# Mutations in a minibinder designed against a Sulfurimonas GGDEF domain-containing protein

Target, a GGDEF domain-containing protein from Sulfurimonas sp. (possibly a single domain of it): MDDYIKNRLRIEIEKAYYIAKRYKSASSFAILYFEGDLNITDLGHFVRISDHLLKTDDNHYFMHFTFTEHNDACKASQNLLLKLDKHLKNSNSCIAIDTFDITKSPTIVINRLTQILNAAKKNSYSRIEDENILNVIC

Starting binder, 80 residues: PSIEEKMEADEKIEKKILKLVKKYKKKKGEDDDDEQREAILDEVLDEDEDLDDYGIDEDDLKFWVNTYYLNYPYIKDIYQ

Modelled complex:
């Protein structure tokens, strides 16, 4: 992930923390991995208008589920994967979701999402994982 | 005001601050970053007197000014 994208993500996460404090709300951050062709316009049709998307690398999108707590983000991710399976004609997509915690630095969030996604690519039968997959290795 | 009205006010002031940051970043003046940020803040406070009605205080404005001004190379294309 290049430095430009890292800084764009840091800004998005910092804005989400500000809004969460101001409205006493939660957000959810995720990274989608997919195989095949998926442009941001098509992905945008599968998520809510309030959700924010950023392409971070080939086959990867960062997703910010605004005003969405962890369990609801997991449900939205399950629905998204079903739509992507149909659109992409494969079942190889997976999603890493970070547990929202405004005390975590944006760098920690990005690193955790990357670690979770790498583990999910290797070992996830559910294809949606949070930081708990990292504890299984112990 | 409702949560929706507060959110709309937040979006409006965010876009205005980004526009002002772009204006000040295009200037080739020798003012330091602190002086330019204060000038942007003063313009917002002069133009938008109703912000208190939406729960937007000066610290909120400073957050948006600092966020866009200090990170300008990464965000300059976001709101056209």
């Amino acid at each position: 992930m290049d430095d430009y994208i890292k800084n764009r993500l840091r800004i998005e996460i910092e804005k989400a923390y500000y809004i969460a404090k101001r409205y006493k709300s939660a957000s959810s951050f995720a990274i989608l991995y997919f195989e095949g062709d998926l442009n941001i316009t098509d992905l945008g049709h599968f998520v809510r208008i309030s959700d924010h998307l950023l392409k971070t690398d080939d086959n990867h999108y960062f997703m910010h589920f605004t005003f969405t707590e962890h369990n609801d983000a997991c449900k939205a991710s399950q629905n998204l994967l079903l739509k992507l399976d149909k659109h992409l004609k494969n079942s190889n997509s997976c999603i890493a979701i970070d547990t929202f915690d405004i005390t975590k630095s944006p760098t920690i969030v990005i690193n955790r999402l990357t670690q979770i996604l790498n583990a999910a690519k290797k070992n996830s039968y559910s294809r949606i994982e949070d930081e708990n997959i990292l504890n299984v290795i112990c | 005001p409702s949560i929706e009205e507060k959110m709309e006010a937040d979006e409006k002031i965010e876009k205005k601050i980004l526009k002002l940051v772009k204006k000040y970043k295009k200037k080739k003046g020798e003012d330091d970053d602190d002086e330019q940020r204060e000038a942007i803040l003063d313009e917002v406070l002069d133009e938008d007197e109703d912000l208190d009605d939406y729960g937007i205080d000066e610290d909120d404005l400073k957050f948006w000014v600092n966020t866009y001004y200090l990170n300008y190379p990464y965000i300059k294309d976001i709101y056209q």

The site was a largely helical surface of the target, running from Tyr4 to Tyr23, together with Phe67 in a loop. It mixed hydrophobic and aromatic residues (Tyr4, Ile11, Tyr18, Tyr23) with basic ones (Arg8, Arg10, Lys15, Arg22). Binder helix 1 lay against the Tyr23 end, a loop passed Arg22, and helix 3 stretched from Tyr18 toward Tyr4.

All structures and binding outcomes described here were computed, and none was measured. Each mutant was built on and compared with the template, the best design up to that point. Mutations always refer to the binder.

## 1. I3R

I3R left predicted binding essentially unchanged, and the starting design remained the template. In helix 1, Ile3 had packed against target Tyr23, and Arg3 did the same. The aliphatic stem of arginine could plausibly stand in for isoleucine beside the ring.

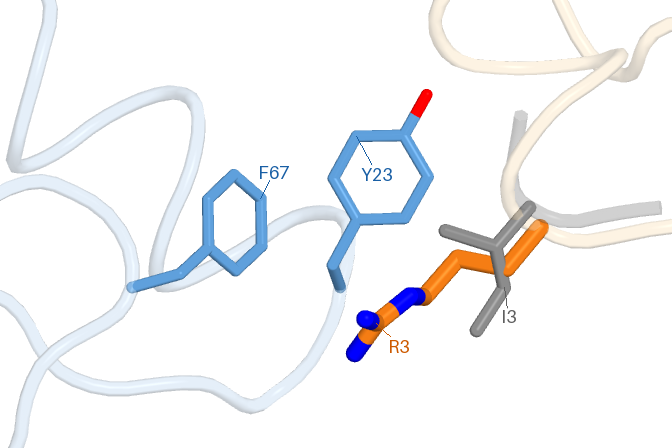
I3R near target Tyr23 and Phe67, with the old side chain in gray, the new one in orange and target residues in blue. Dashes in these pictures mark polar contacts in a single prediction; the discussion ignores those that don't recur across predictions.

## 2. D10E + Y74R

D10E + Y74R ranked far worse and was discarded. Binder Asp10 had formed a salt bridge with target Arg22 and a hydrogen bond with target Tyr23, while Tyr74 in helix 3 had rested on target Tyr4 and Asn7. The mutant had no reliable pose. Either the longer acid or a positive charge near target Arg8 and Arg10 could have been responsible.

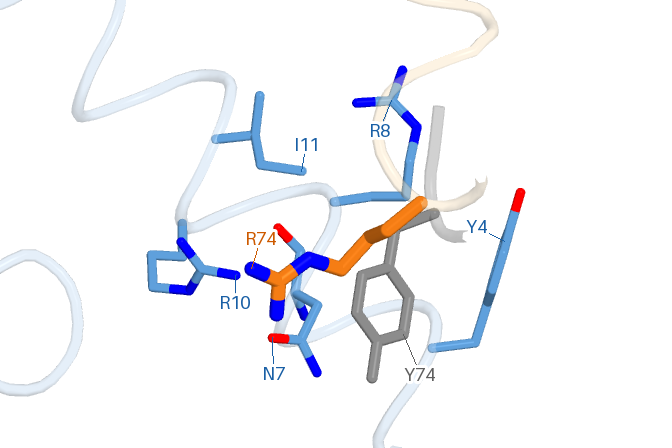
Y74R, with the mutant laid onto the earlier design's pose, beside target Tyr4, Asn7, Arg8, Arg10 and Ile11.

## 3. I56M + D60N

I56M + D60N was predicted to weaken binding and was not kept. Loop residue Ile56 had only grazed target Arg22, whereas Asp60 in helix 3 had formed a salt bridge with it and a hydrogen bond with target Tyr18. Asparagine removed the charge needed for that bridge, but the pose was uncertain and the two effects could not be separated.

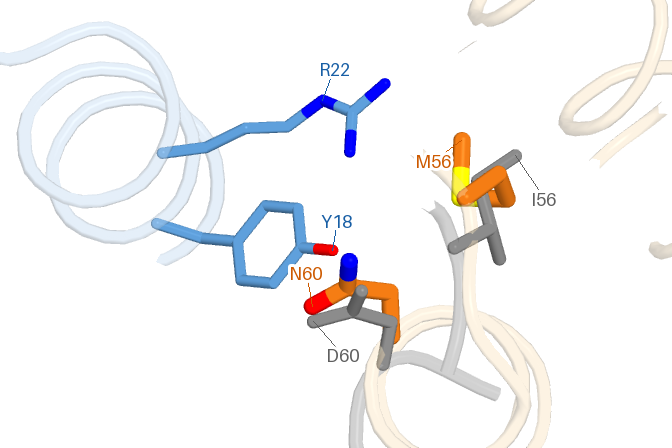
D60N and I56M with target Tyr18 and Arg22.

## 4. E14R + I56L

Predicted binding was greatly reduced by E14R + I56L, which was dropped. Binder Glu14 in helix 1 had paired with target Lys15, so arginine would have replaced an attraction with a repulsion. This was a plausible cause, although the mutant could not be placed with confidence and the loop mutation near target Arg22 may have contributed.

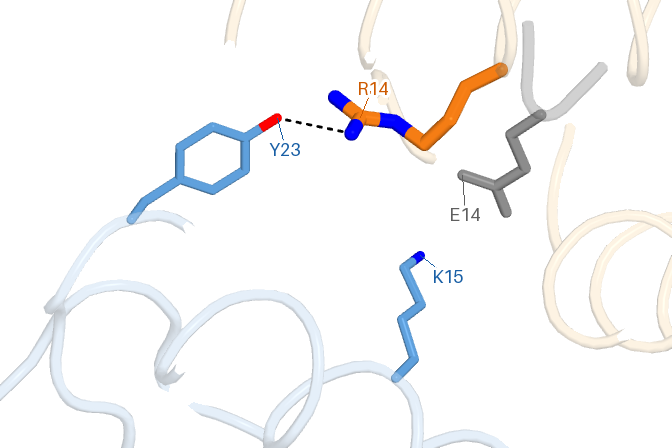
E14R with target Lys15 and Tyr23.

## 5. D60N + Y74P

The calculation strongly disfavored D60N + Y74P, and the template stood. No dependable pose emerged. Besides neutralizing binder Asp60 opposite target Arg22, the pair removed the aromatic ring that had covered target Tyr4 and Asn7. Proline might also have distorted helix 3, where Tyr74 had made a backbone hydrogen bond to target Arg8.

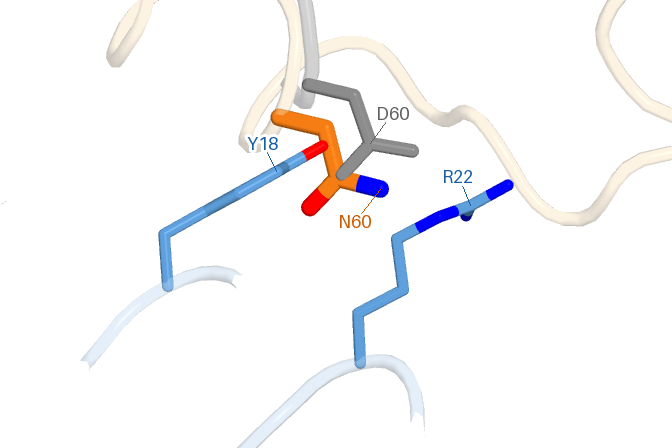
D60N with target Tyr18 and Arg22.

## 6. Y74W

Y74W ranked far worse and was rejected. The complex was too uncertain for new contacts to be assigned, but this single mutation showed that aromatic character alone was insufficient at binder position 74. With the arginine and proline mutants, it suggested that the surface at target Tyr4 and Asn7 suited the particular shape of tyrosine, or perhaps its hydroxyl group.

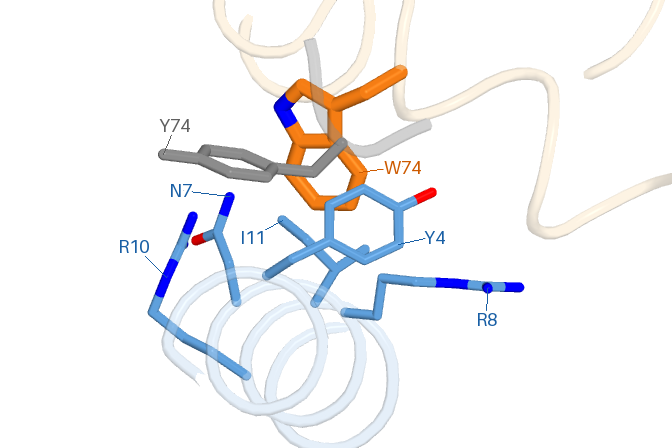
Y74W beside target Tyr4, Asn7, Arg8, Arg10 and Ile11.

## 7. T67L

T67L was predicted to stabilize the complex greatly and became the template. Binder Thr67, in helix 3, had made only marginal contact with target Ile11. Leu67 packed against both Ile11 and Lys15 of the target. The longer, nonpolar side chain probably filled an underused space between the isoleucine and the hydrocarbon stem of the lysine, and leucine also suits a helix better than threonine does.

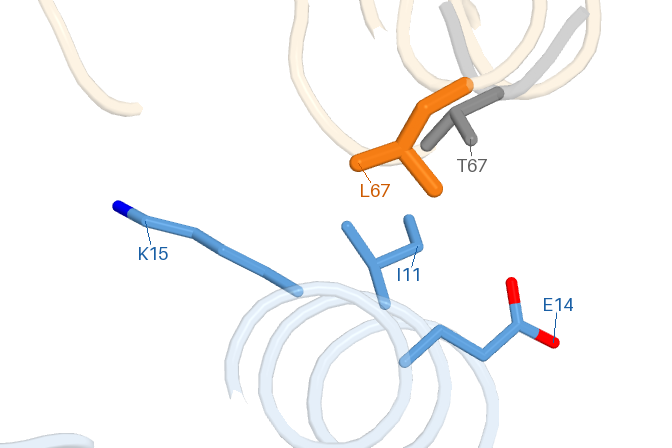
T67L with target Ile11, Glu14 and Lys15.

## 8. I56N + I75M

I56N + I75M ranked worse than the T67L template and was set aside. Asn56 gained a hydrogen bond to target Arg22, and Met75 packed on target Ile11 as Ile75 had. Elsewhere, binder Ile3, Lys6 and Met7 lost contacts with target Tyr23, while Ile3 reached target Phe67 and Met7 reached target Ser50. This rearrangement of helix 1 may have outweighed the new bond, but it could not be traced to either mutation.

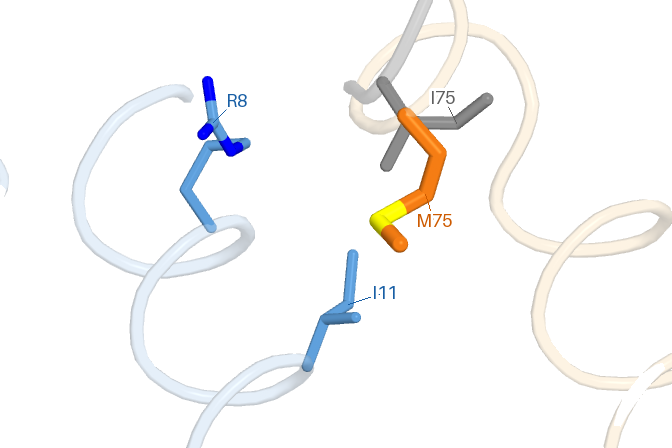
I75M with target Arg8 and Ile11.

## 9. F63M

F63M was predicted to destabilize the complex severely and was not retained. Met63 in helix 3 still packed on target Tyr18, as Phe63 had, but nearby binder Asp60 lost its hydrogen bond to Tyr18 and its salt bridge to target Arg22. The rigid phenyl ring may have held this region in a geometry that flexible methionine could not maintain.

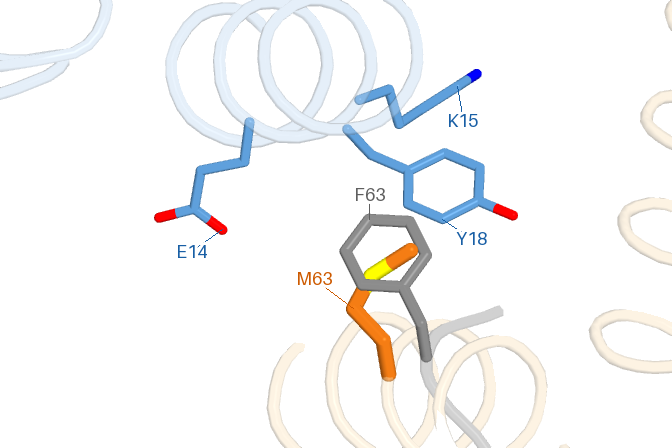
F63M with target Glu14, Lys15 and Tyr18.

## 10. I3R + K6M

Predicted binding improved with I3R + K6M, and both mutations joined T67L in the template. Arg3 kept the packing on target Tyr23, added a hydrogen bond to that residue's backbone and reached target Phe67. Met6 preserved the backbone hydrogen bond that Lys6 had made to Tyr23 and also packed against it.

I3R alone had been neutral in the starting design, which pointed to the nonpolar methionine or to cooperation between the two. K6M was not tested alone, so neither could be given the credit.

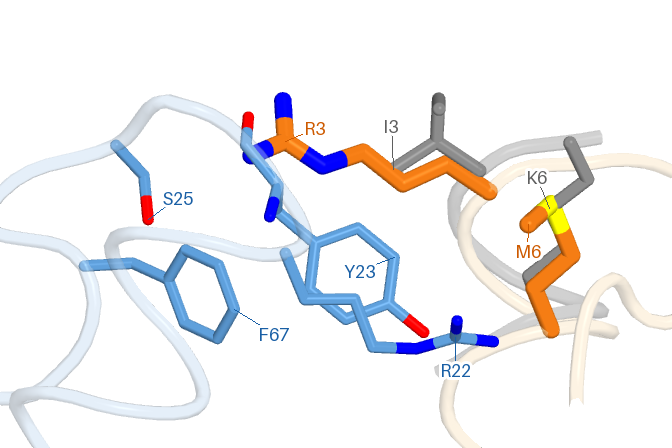
I3R and K6M with target Arg22, Tyr23, Ser25 and Phe67.

## 11. D53E

D53E ranked about level with the template and was not adopted. Neither Asp53 nor Glu53 made persistent contact with the target. Lengthening this loop side chain while keeping its charge apparently mattered little.

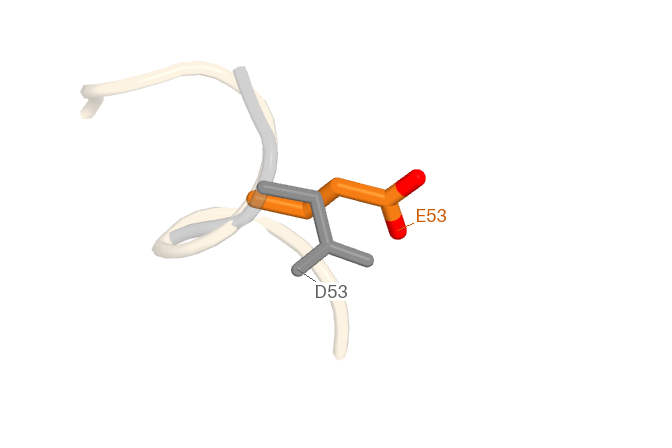
D53E, with no target residue close enough to be drawn.

## 12. M6Y

M6Y was disfavored by the calculation, so Met6 stayed. Tyr6 packed on target Ile19 and Tyr23 but lacked the backbone hydrogen bond to Tyr23, and binder Arg3 and Met7 lost their packing on that residue. New contacts, including a salt bridge from binder Asp10 to target Lys15, evidently did not compensate. The bulky ring seemed to have shifted helix 1 from its earlier seat.

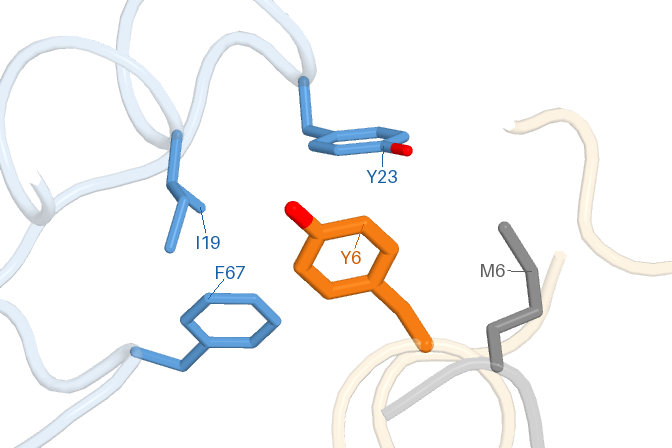
M6Y, with the old binder laid onto the new pose, beside target Ile19, Tyr23 and Phe67.

## 13. M6L

With M6L, predicted binding was about the same, and the template kept methionine. Leu6 reproduced both the packing and the backbone hydrogen bond at target Tyr23. Taken with the tyrosine mutant, this suggested that the position suited a medium-sized aliphatic side chain, with no special need for sulfur.

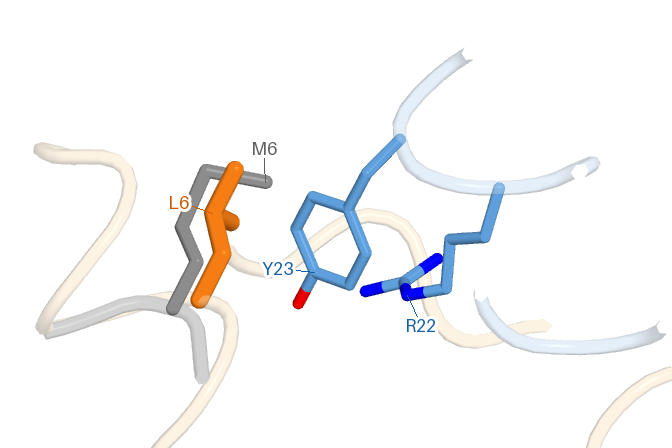
M6L with target Arg22 and Tyr23.

## 14. I78D

I78D was predicted to strengthen binding and was carried forward. In the loop after helix 3, Ile78 had packed against target Arg8, and Asp78 formed a salt bridge with it instead. At this end of the interface, pairing with the arginine's charge appeared to be worth more than nonpolar contact with it.

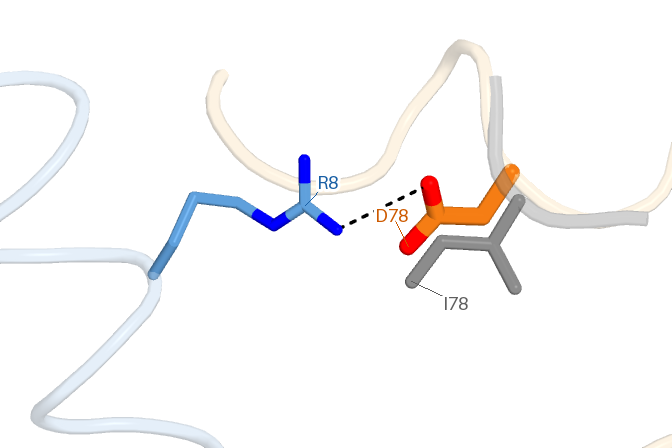
I78D with target Arg8.

## 15. N71Q

N71Q ranked worse than the template carrying Asp78 and was discarded. Asn71 in helix 3 had packed on target Ile11 and hydrogen-bonded to target Arg10, but Gln71 retained only the packing. Because both residues end in an amide, the extra methylene probably carried that group out of bonding position.

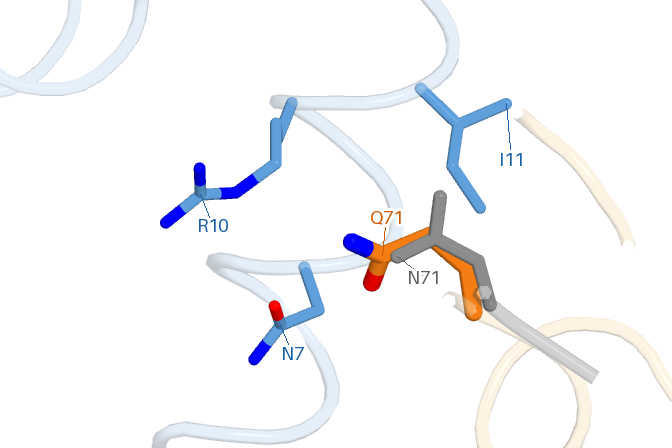
N71Q with target Asn7, Arg10 and Ile11.

## 16. L20I + D31G

L20I + D31G had no appreciable effect on predicted binding and was not kept. Position 20 in helix 1 and position 31 in a loop had no stable contact with the target before or after mutation. Binder Tyr74 gained packing on target Ile11, without evident benefit.

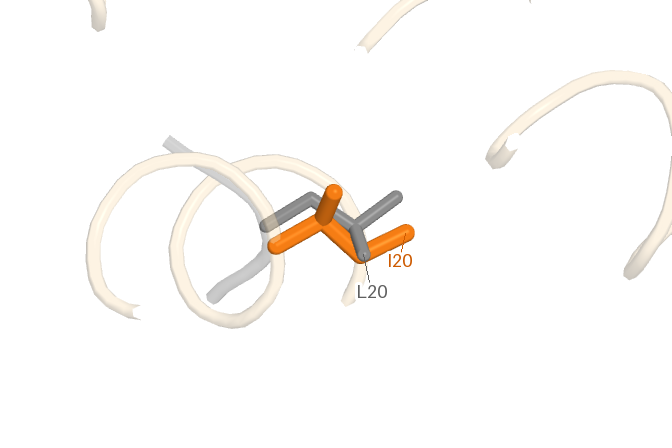
L20I, with no target residue close enough to be drawn.

## 17. I56V

I56V reduced predicted binding, and Ile56 was retained. Both side chains only brushed target Arg22, and binder Asp60 even regained a salt bridge to that arginine which the template lacked. The contacts therefore did not explain the result. The smaller side chain may have given less support to the loop in which binder Tyr54 and Gly55 made backbone hydrogen bonds to Arg22.

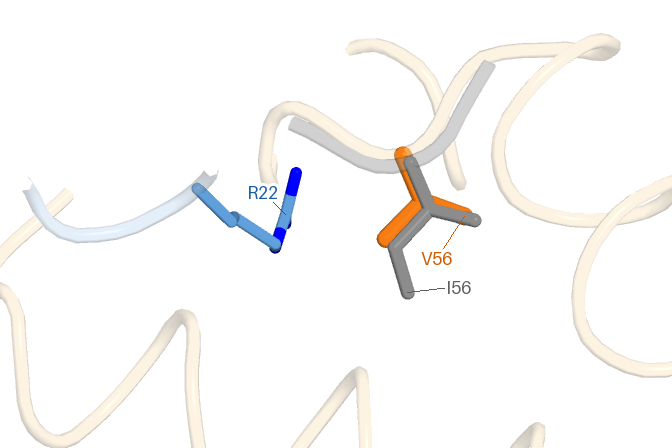
I56V with target Arg22.

## The best design and what the target favors

The best design was the template established by mutant 14, carrying I3R + K6M + T67L + I78D. It ranked far better than the starting binder, and its interface was predicted with confidence.

Final binder: PSREEMMEADEKIEKKILKLVKKYKKKKGEDDDDEQREAILDEVLDEDEDLDDYGIDEDDLKFWVNLYYLNYPYIKDDYQ

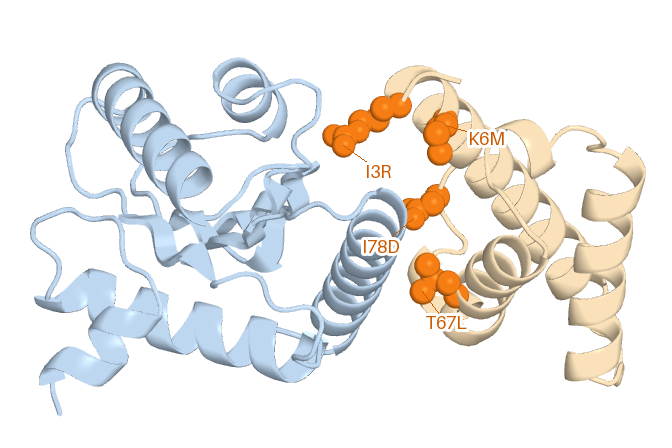
The whole final complex, with the target in pale blue, the binder in pale orange and side chains that differ from the start as orange spheres.

Along binder helix 3, the predictions favored closely fitted side chains. Leucine at position 67, packed against target Ile11, Glu14 and Lys15, gave the largest gain. Phe63 against target Tyr18, Tyr74 against target Tyr4 and Asn7, and Asn71 at target Arg10 each outperformed a chemically similar replacement. Binder Trp64 and Ile75 also packed against the target, though neither was mutated alone.

Around target Tyr23 and Phe67, the calculation favored packing from helix 1, with methionine or leucine at position 6 alongside Arg3 and Met7. Opposite the target's basic residues it favored acids, most clearly Asp78 at target Arg8. Binder Asp10 at target Arg22, Glu14 at target Lys15 and Asp60 at target Tyr18 were also worth keeping, although they were changed only in double mutants.

The predictions argued against a bulky ring at binder position 6, methionine at 63, a longer amide at 71 and any of the tested replacements for Tyr74. They also discouraged shortening Ile56 despite its slight contact and, less conclusively, reversing or removing the negative charges facing target Lys15 and Arg22.